Researcher: The target is an M67 family metallopeptidase from Solirubrobacterales.

Target sequence: MSRQLLDDIVEHARAEAPKECCGLIATRDGEVVSVHRARNAANSALKYVMDPMEQYKLQEAIDDAGLDLGAIYHSHTRSDPVPSQTDINLARLGDSDQPAFPGTLYLIVGVKSDEDDLRLWSIVGNDVQQVGLLVTE

Starting minibinder: SSRRERRERAMRIVVFIHYNLDILLLEDLAKDDEEVQRKLAKFRKLLEAYNRGETTKQELLEGADELDKVSEGYGMEERFKAVKEILKS

Predicted structure:
Amino acid sequence: MSRQLLDDIVEHARAEAPKECCGLIATRDGEVVSVHRARNAANSALKYVMDPMEQYKLQEAIDDAGLDLGAIYHSHTRSDPVPSQTDINLARLGDSDQPAFPGTLYLIVGVKSDEDDLRLWSIVGNDVQQVGLLVTE
Amino acid sequence: SSRRERRERAMRIVVFIHYNLDILLLEDLAKDDEEVQRKLAKFRKLLEAYNRGETTKQELLEGADELDKVSEGYGMEERFKAVKEILKS
């Protein structure tokens, strides 16, 4: 992921704090091509839930561009960028061990302090694995 | 696959994720209401069949309409409306 795209994601997260932000990351052959900010439709029960219509429209736009949904991102404003149980539940297809988005990774953007902490995760059922994040200049 | 088929797949995934979340929230909010639990169980089965491609978006939309009063009673009408708009698109 380029430094410019990483900085855009961090800017989004800090601009929305203390509210969590979210968006989609489009890739080609595993390389990040574009970042798509989305609205967090948070309510009293959910600190983070992407707006459904915007999620649908953005996924359509990524597909129409011939790109992959490489990652979904959201921020943690008061905790480390480690998937919560809610994050794990949202990554699976109901009560099954099947991922909701096969092959899609989860980028969590930690902004609880002045130093940014971005961690990339694979979430397949209950199998949560941190993945290396490559930043290029 | 065709653009139409890819759009239908994207719709199915987004609709499933959000309705599944809505069901979980309503099950918790209405945990002491057996009639609501029965309606949610029926809708969950319909949602799962839709996700497997075994029912249509129209059938799912009709099932969601049966939950309108439940969703309003628990303050979730905005979420159900948002997903219905996707199904109608």

Modeller: Every structure and binding change here is a computational prediction, not an observation.

Researcher: Does glycine in place of the binder's Ala82 help or hurt?

Modeller: It hurts predicted binding badly. Ala82, in helix 4, grazes the target's Pro52, while glycine makes no lasting contact. Glycine's flexibility may also loosen the helix. Alanine stays.

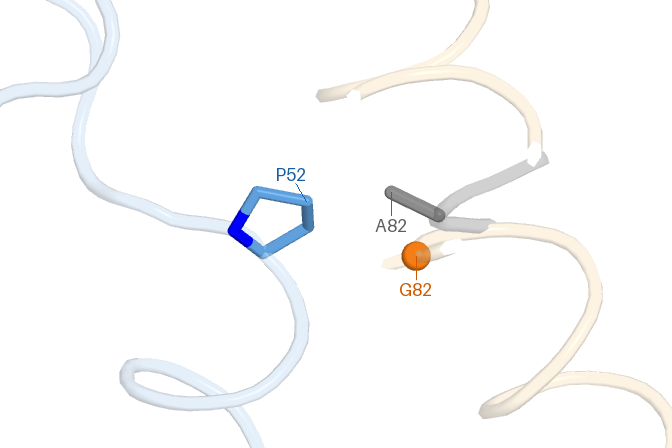
Glycine in place of Ala82 near target Pro52, with the old side chain gray, the new residue orange and the target blue. Throughout, dashed lines are the polar contacts of just the one model drawn; the description keeps to bonds found in a majority of the models.

Researcher: Does the variant with arginine in place of Glu66 outperform the working design?

Modeller: Yes, it is predicted to bind better, and becomes the working design. Neither residue at this helix 3 position holds a target contact, so the interface doesn't explain why reversing the charge helps.

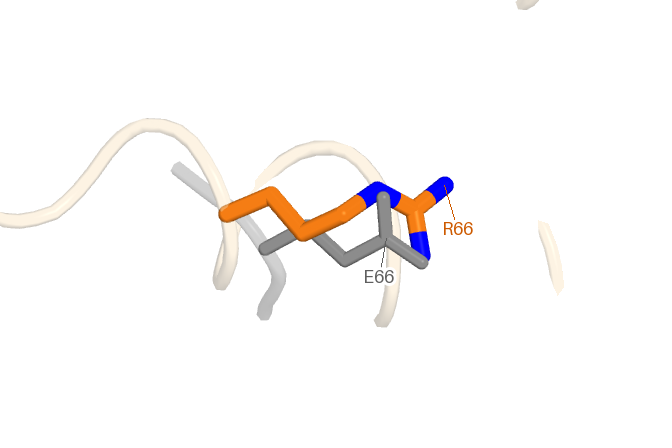
Arginine in place of Glu66, with no target residue close enough to draw.

Researcher: What is your best estimate for aspartate in place of Glu35: stronger, weaker or preserved binding?

Modeller: Preserved, by this estimate. Neither acid engages the target from helix 2. Elsewhere, the binder's Arg79 settles against target Val49 without evident benefit, and Glu35 remains.

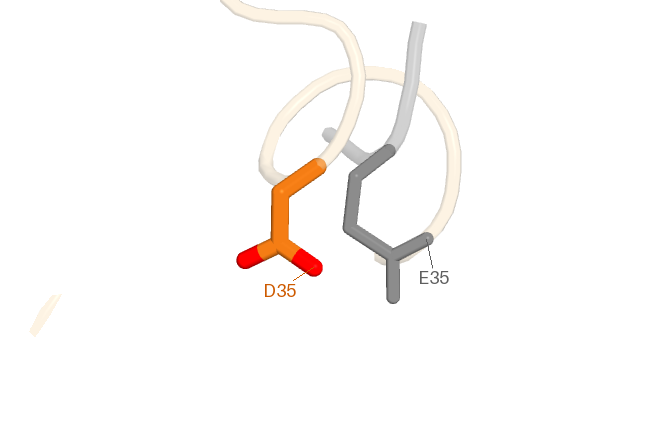
Aspartate in place of Glu35, with no target residue nearby.

Researcher: I'm tempted to drop glutamate in place of Leu25. Would I miss a better binder?

Modeller: No, drop it; predicted binding falls sharply. Leu25, in helix 1, rests on target Leu46, whereas glutamate forms a salt bridge with target Lys47. The binder's Ile13, Leu21 and Val83 also lose packing. A charge probably suits this hydrophobic patch poorly, even with a partner nearby.

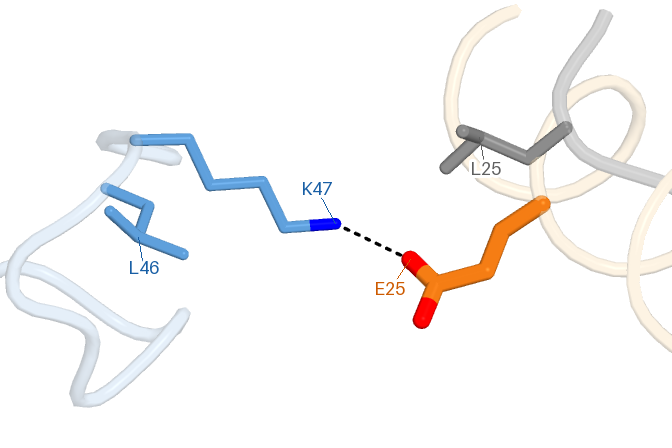
Glutamate in place of Leu25, beside target Leu46 and Lys47.

Researcher: Do tyrosine in place of Arg7, aspartate in place of Asn20 and leucine in place of Ala82 together help or hurt?

Modeller: They hurt greatly in the prediction and are discarded. In helix 1, Tyr7 gives up arginine's salt bridge to target Glu60, though it lies against Glu60, Asp63 and Asp64 and hydrogen-bonds to the last. Binder position 20 still skims target Gly94, and position 82 still meets target Pro52. Losing a positive charge beside an acidic stretch may matter, but no mutation is isolated.

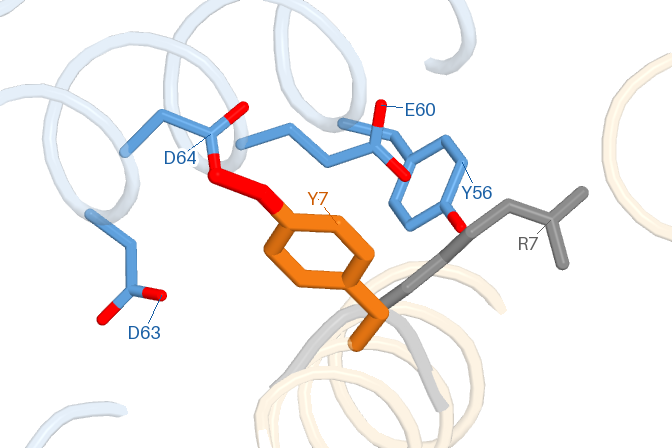
Tyrosine in place of Arg7, with target Tyr56, Glu60, Asp63 and Asp64.

Researcher: With phenylalanine in place of Leu21, lysine in place of Leu25 and aspartate in place of Glu85, does the binder outperform the working design?

Modeller: No, it is predicted to underperform by far, so none is kept. In helix 1, Phe21 retains target Leu46 but loses Leu90, while Lys25 leaves Leu46 and only brushes target Ala45. Either acid at binder position 85 grazes target Met53. Poorer hydrophobic packing is a plausible cause, though the blame can't be divided.

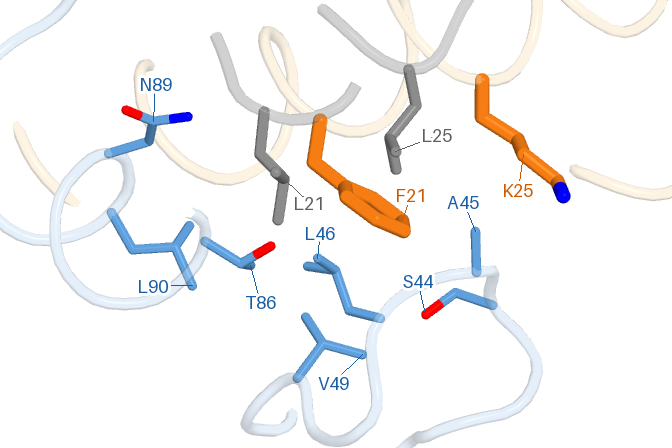
Phenylalanine in place of Leu21 and lysine in place of Leu25, near target Ala45, Leu46 and Leu90.

Researcher: Would you estimate that asparagine in place of Asp22 strengthens, weakens or preserves binding?

Modeller: Weakens it greatly, by this estimate, so Asp22 stays. Neither residue has a stable target contact from this helix 1 position. The binder's Val83 comes off target Pro52, but the contacts don't readily explain so large a loss.

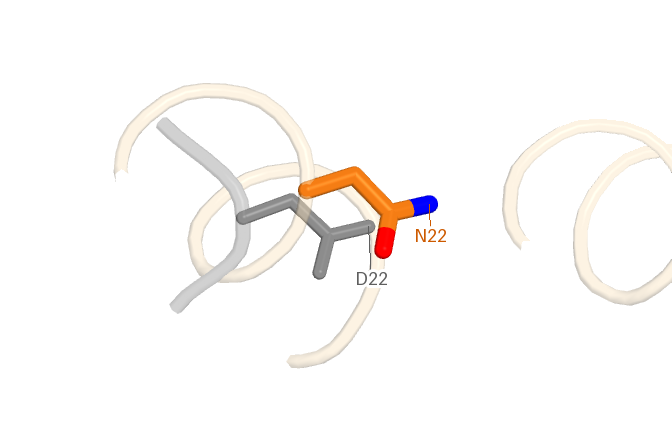
Asparagine in place of Asp22, with no target residue in drawing range.

Researcher: Would I miss a better binder by skipping leucine in place of Ile13, histidine in place of Asn20 and valine in place of Ile86?

Modeller: Yes, keep them; predicted binding improves, and all three join the working design. Where Asn20 only skims target Gly94, His20 sits against it and hydrogen-bonds to target Asp95, which also gains a salt bridge from the binder's Arg44. Leu13 keeps target Phe101 but loses Ala100, and Val86 covers target Pro52, Met53 and Tyr56 as isoleucine does. The new polar contacts may contribute, but the credit belongs to the set.

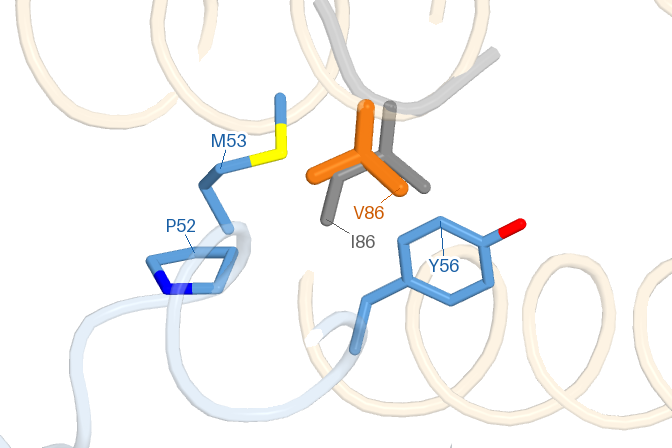
Valine in place of Ile86, with target Pro52, Met53 and Tyr56.

Researcher: Does proline in place of Met76 help or hurt?

Modeller: It hurts, as modelled, and Met76 stays. Methionine's faint contact with target Asn43 disappears, and the binder's Leu21 and Leu25 lift off target Leu46. Proline restricts the backbone and lacks an amide hydrogen, so it may distort helix 4.

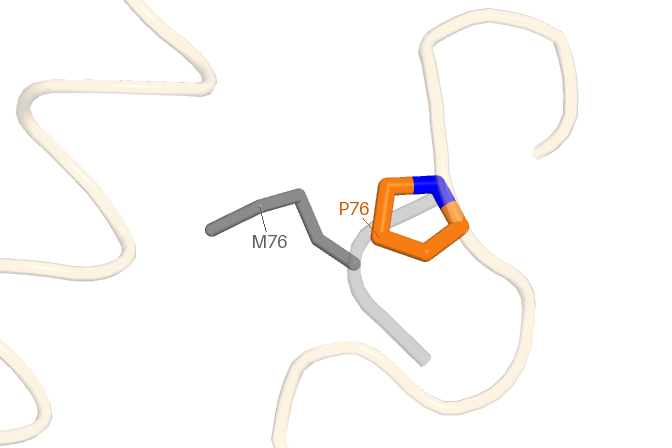
Proline in place of Met76, with the old binder overlaid on the new pose and no target residue nearby.

Researcher: Does lysine in place of Arg79 beat the working design?

Modeller: No, they are predicted to perform alike, so arginine remains. Lysine loses arginine's light contacts from helix 4 to target Asn43, Leu46 and Val49. The binder's Ile17 leaves target Ala100, and Leu21 and Leu25 again leave target Leu46, suggesting that those leucine contacts alone don't explain the previous round.

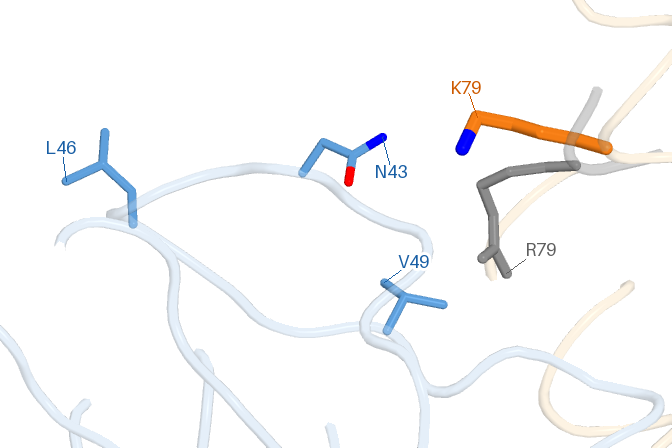
Lysine in place of Arg79, near target Asn43, Leu46 and Val49.

Researcher: What is your estimate for isoleucine in place of His18, isoleucine in place of Leu21 and lysine in place of Glu78?

Modeller: Much weaker binding, by this estimate; none is adopted. In the working design, His18 lies against target Pro52 and hydrogen-bonds to Gln55, Leu21 meets target Leu46, and Glu78 has no lasting target partner. The variant can't be placed reliably, so its contacts are unknown.

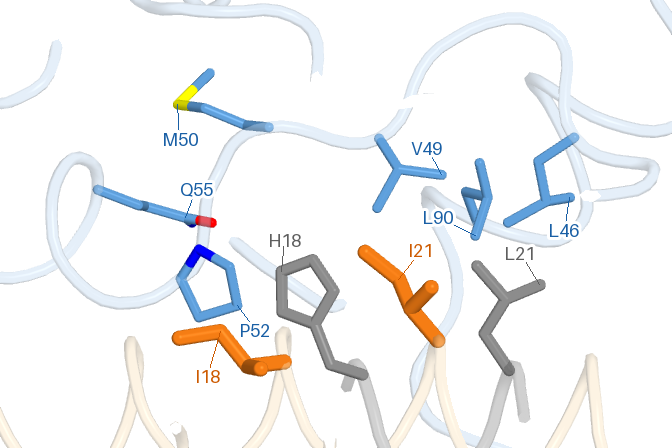
Isoleucine in place of both His18 and Leu21, with target Leu46, Pro52, Gln55 and Leu90.

Researcher: I'm tempted to drop methionine in place of His18. Would that cost me a better binder?

Modeller: No, drop it; expected binding declines steeply, with no trustworthy bound arrangement. Methionine offers neither histidine's ring nor its polar nitrogens, which probably let helix 1 engage target Pro52 and Gln55 together.

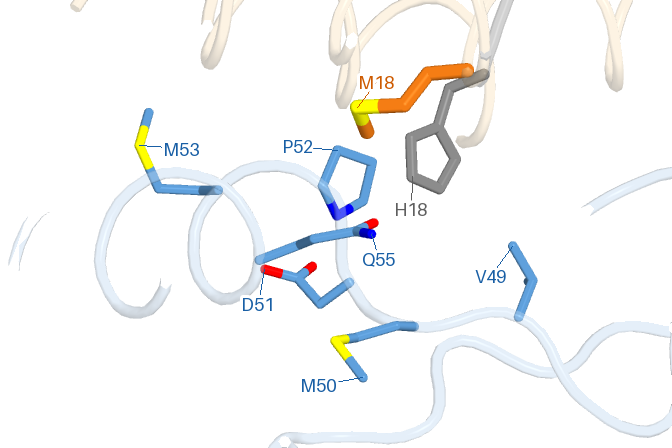
Methionine in place of His18, overlaid on the earlier design's pose, near target Pro52 and Gln55.

Researcher: Does isoleucine in place of His18 help or hurt on its own?

Modeller: It hurts severely in the prediction, again leaving the binder's placement uncertain. This mutation alone could therefore account for the loss in the triple variant containing it. Both hydrophobic replacements fail, which suggests the hydrogen bond to target Gln55 matters. His18 stays.

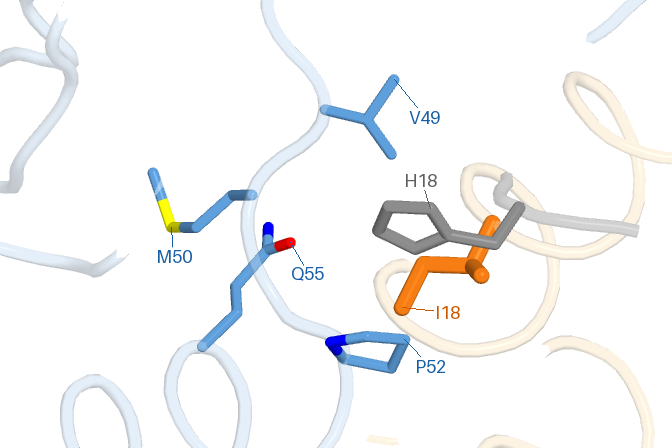
Isoleucine in place of His18, with target Val49, Met50, Pro52 and Gln55.

Researcher: Does a variant with tyrosine in place of Arg44, lysine in place of Arg79 and glutamate in place of Val83 outperform the working design?

Modeller: No, it underperforms in the model and is set aside. None of the new residues holds the target, so Arg44's salt bridge to target Asp95 and Val83's packing against target Pro52 vanish. The binder's Ile17 and Leu25 also lose contacts. Lys79 alone is neutral, which points toward the other two mutations without separating them.

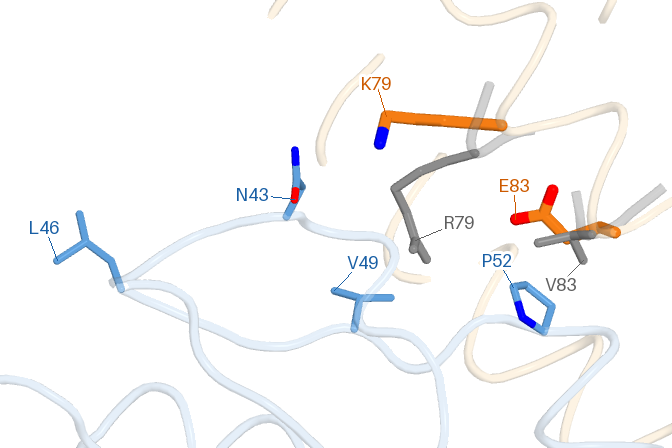
Lysine in place of Arg79 and glutamate in place of Val83, near target Asn43, Leu46, Val49 and Pro52.

Researcher: Would methionine in place of Glu85 strengthen, weaken or preserve binding?

Modeller: Preserve it, by this estimate. Both side chains merely brush target Met53 from helix 4, so the more hydrophobic one apparently gains little. Glu85 remains.

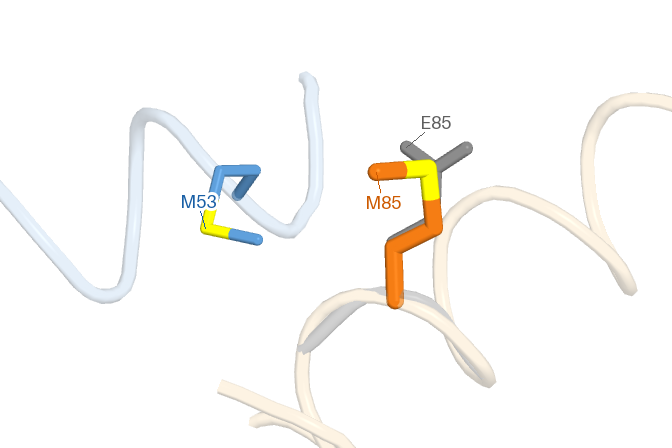
Methionine in place of Glu85, beside target Met53.

Researcher: If I leave out phenylalanine in place of Arg79, do I miss a better binder?

Modeller: No, computed binding is about the same, and Arg79 stays. The ring settles on target Asn43, replacing arginine's glancing contacts, while the binder's Ile17 and Leu25 lose target Ala100 and Leu46 respectively. This position seems tolerant.

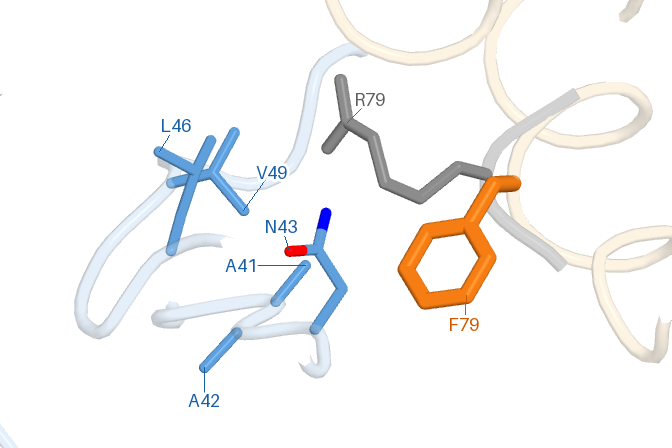
Phenylalanine in place of Arg79, near target Asn43, Leu46 and Val49.

Researcher: Do serine in place of Arg3, valine in place of Met11 and tryptophan in place of Ala82 help or hurt?

Modeller: They hurt predicted binding heavily and are rejected. The original residues supply a salt bridge to target Asp64 and packing against target Tyr56 and Pro52, respectively; the variant has no dependable placement. Serine and valine may be too short, or tryptophan too bulky, but this round can't say which.

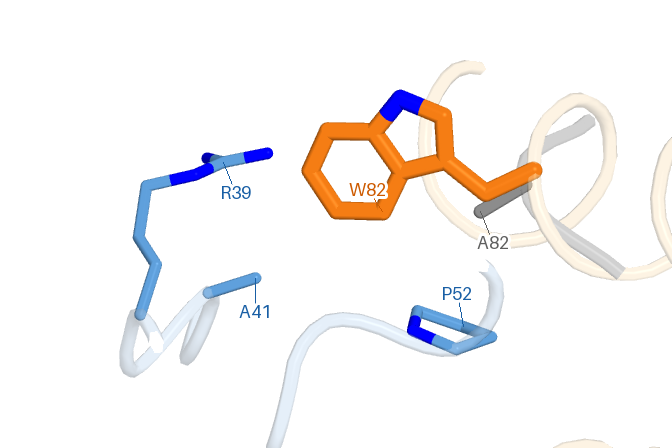
Tryptophan in place of Ala82, with target Arg39, Ala41 and Pro52.

Researcher: Do threonine in place of Leu13, phenylalanine in place of Val14 and lysine in place of Asp28 improve on the working design?

Modeller: No, they are predicted to fall far short, and none carries forward. In helix 1, Leu13 meets target Phe101, Val14 nestles against target Pro52, Gln55 and Tyr56, and Asp28 holds no target contact. The variant's complex is too uncertain to read, so crowding by phenylalanine is only one possibility.

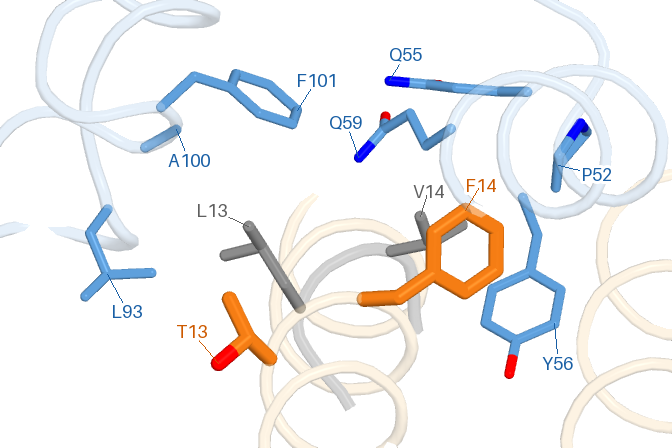
Phenylalanine in place of Val14 and threonine in place of Leu13, with target Pro52, Gln55, Tyr56 and Phe101.

Researcher: What is your estimate for leucine in place of Asn51: stronger, weaker or preserved binding?

Modeller: Stronger, by this estimate, so it joins the working design. Asn51, in helix 2, has no persistent contact at this stage, whereas leucine rests against target Leu93. Pairing hydrophobic side chains probably explains the gain, even though the binder's Ile17 loses target Ala100.

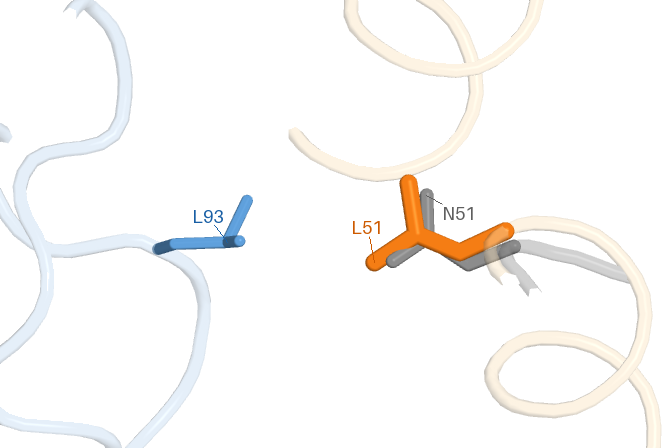
Leucine in place of Asn51, beside target Leu93.

Researcher: Which design comes out best overall?

Modeller: The one carrying Leu13, His20, Leu51, Arg66 and Val86. It is predicted to bind far better than the start, with a confidently modelled interface.

Final sequence: SSRRERRERAMRLVVFIHYHLDILLLEDLAKDDEEVQRKLAKFRKLLEAYLRGETTKQELLEGADRLDKVSEGYGMEERFKAVKEVLKS

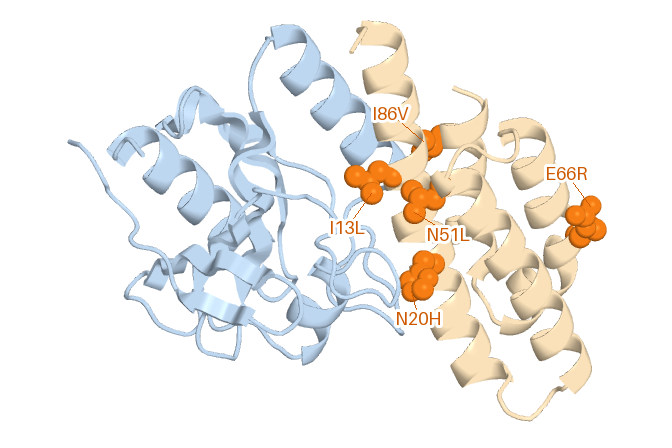
The final complex, with the target pale blue, the binder pale orange and side chains differing from the start as orange spheres.

Researcher: What does this target want from a binder?

Modeller: The predictions favor a largely hydrophobic helix 1 face with well-placed polar groups. Binder His18 pairs with target Pro52 and Gln55. Nonpolar residues at binder positions 11 and 14 cover target Tyr56, 13 and 17 meet target Phe101, and leucines at 21 and 25 meet target Leu46. The binder's Phe16 and Leu51 share target Leu93, while its compact Ala82, Val83 and Val86 gather around target Pro52.

They also favor binder arginines at 3, 6 and 7 facing the target's Asp64, Asp63 and Glu60, and His20 and Arg44 facing target Asp95, though that rests on contacts and combined mutations. Binder Asp22 and Arg66 are preferred without steady target contacts.

They argue against hydrophobic replacements for His18, glutamate at 25, proline at 76 and glycine at 82, and less certainly against bulk at 14 or 82 and charge at 83.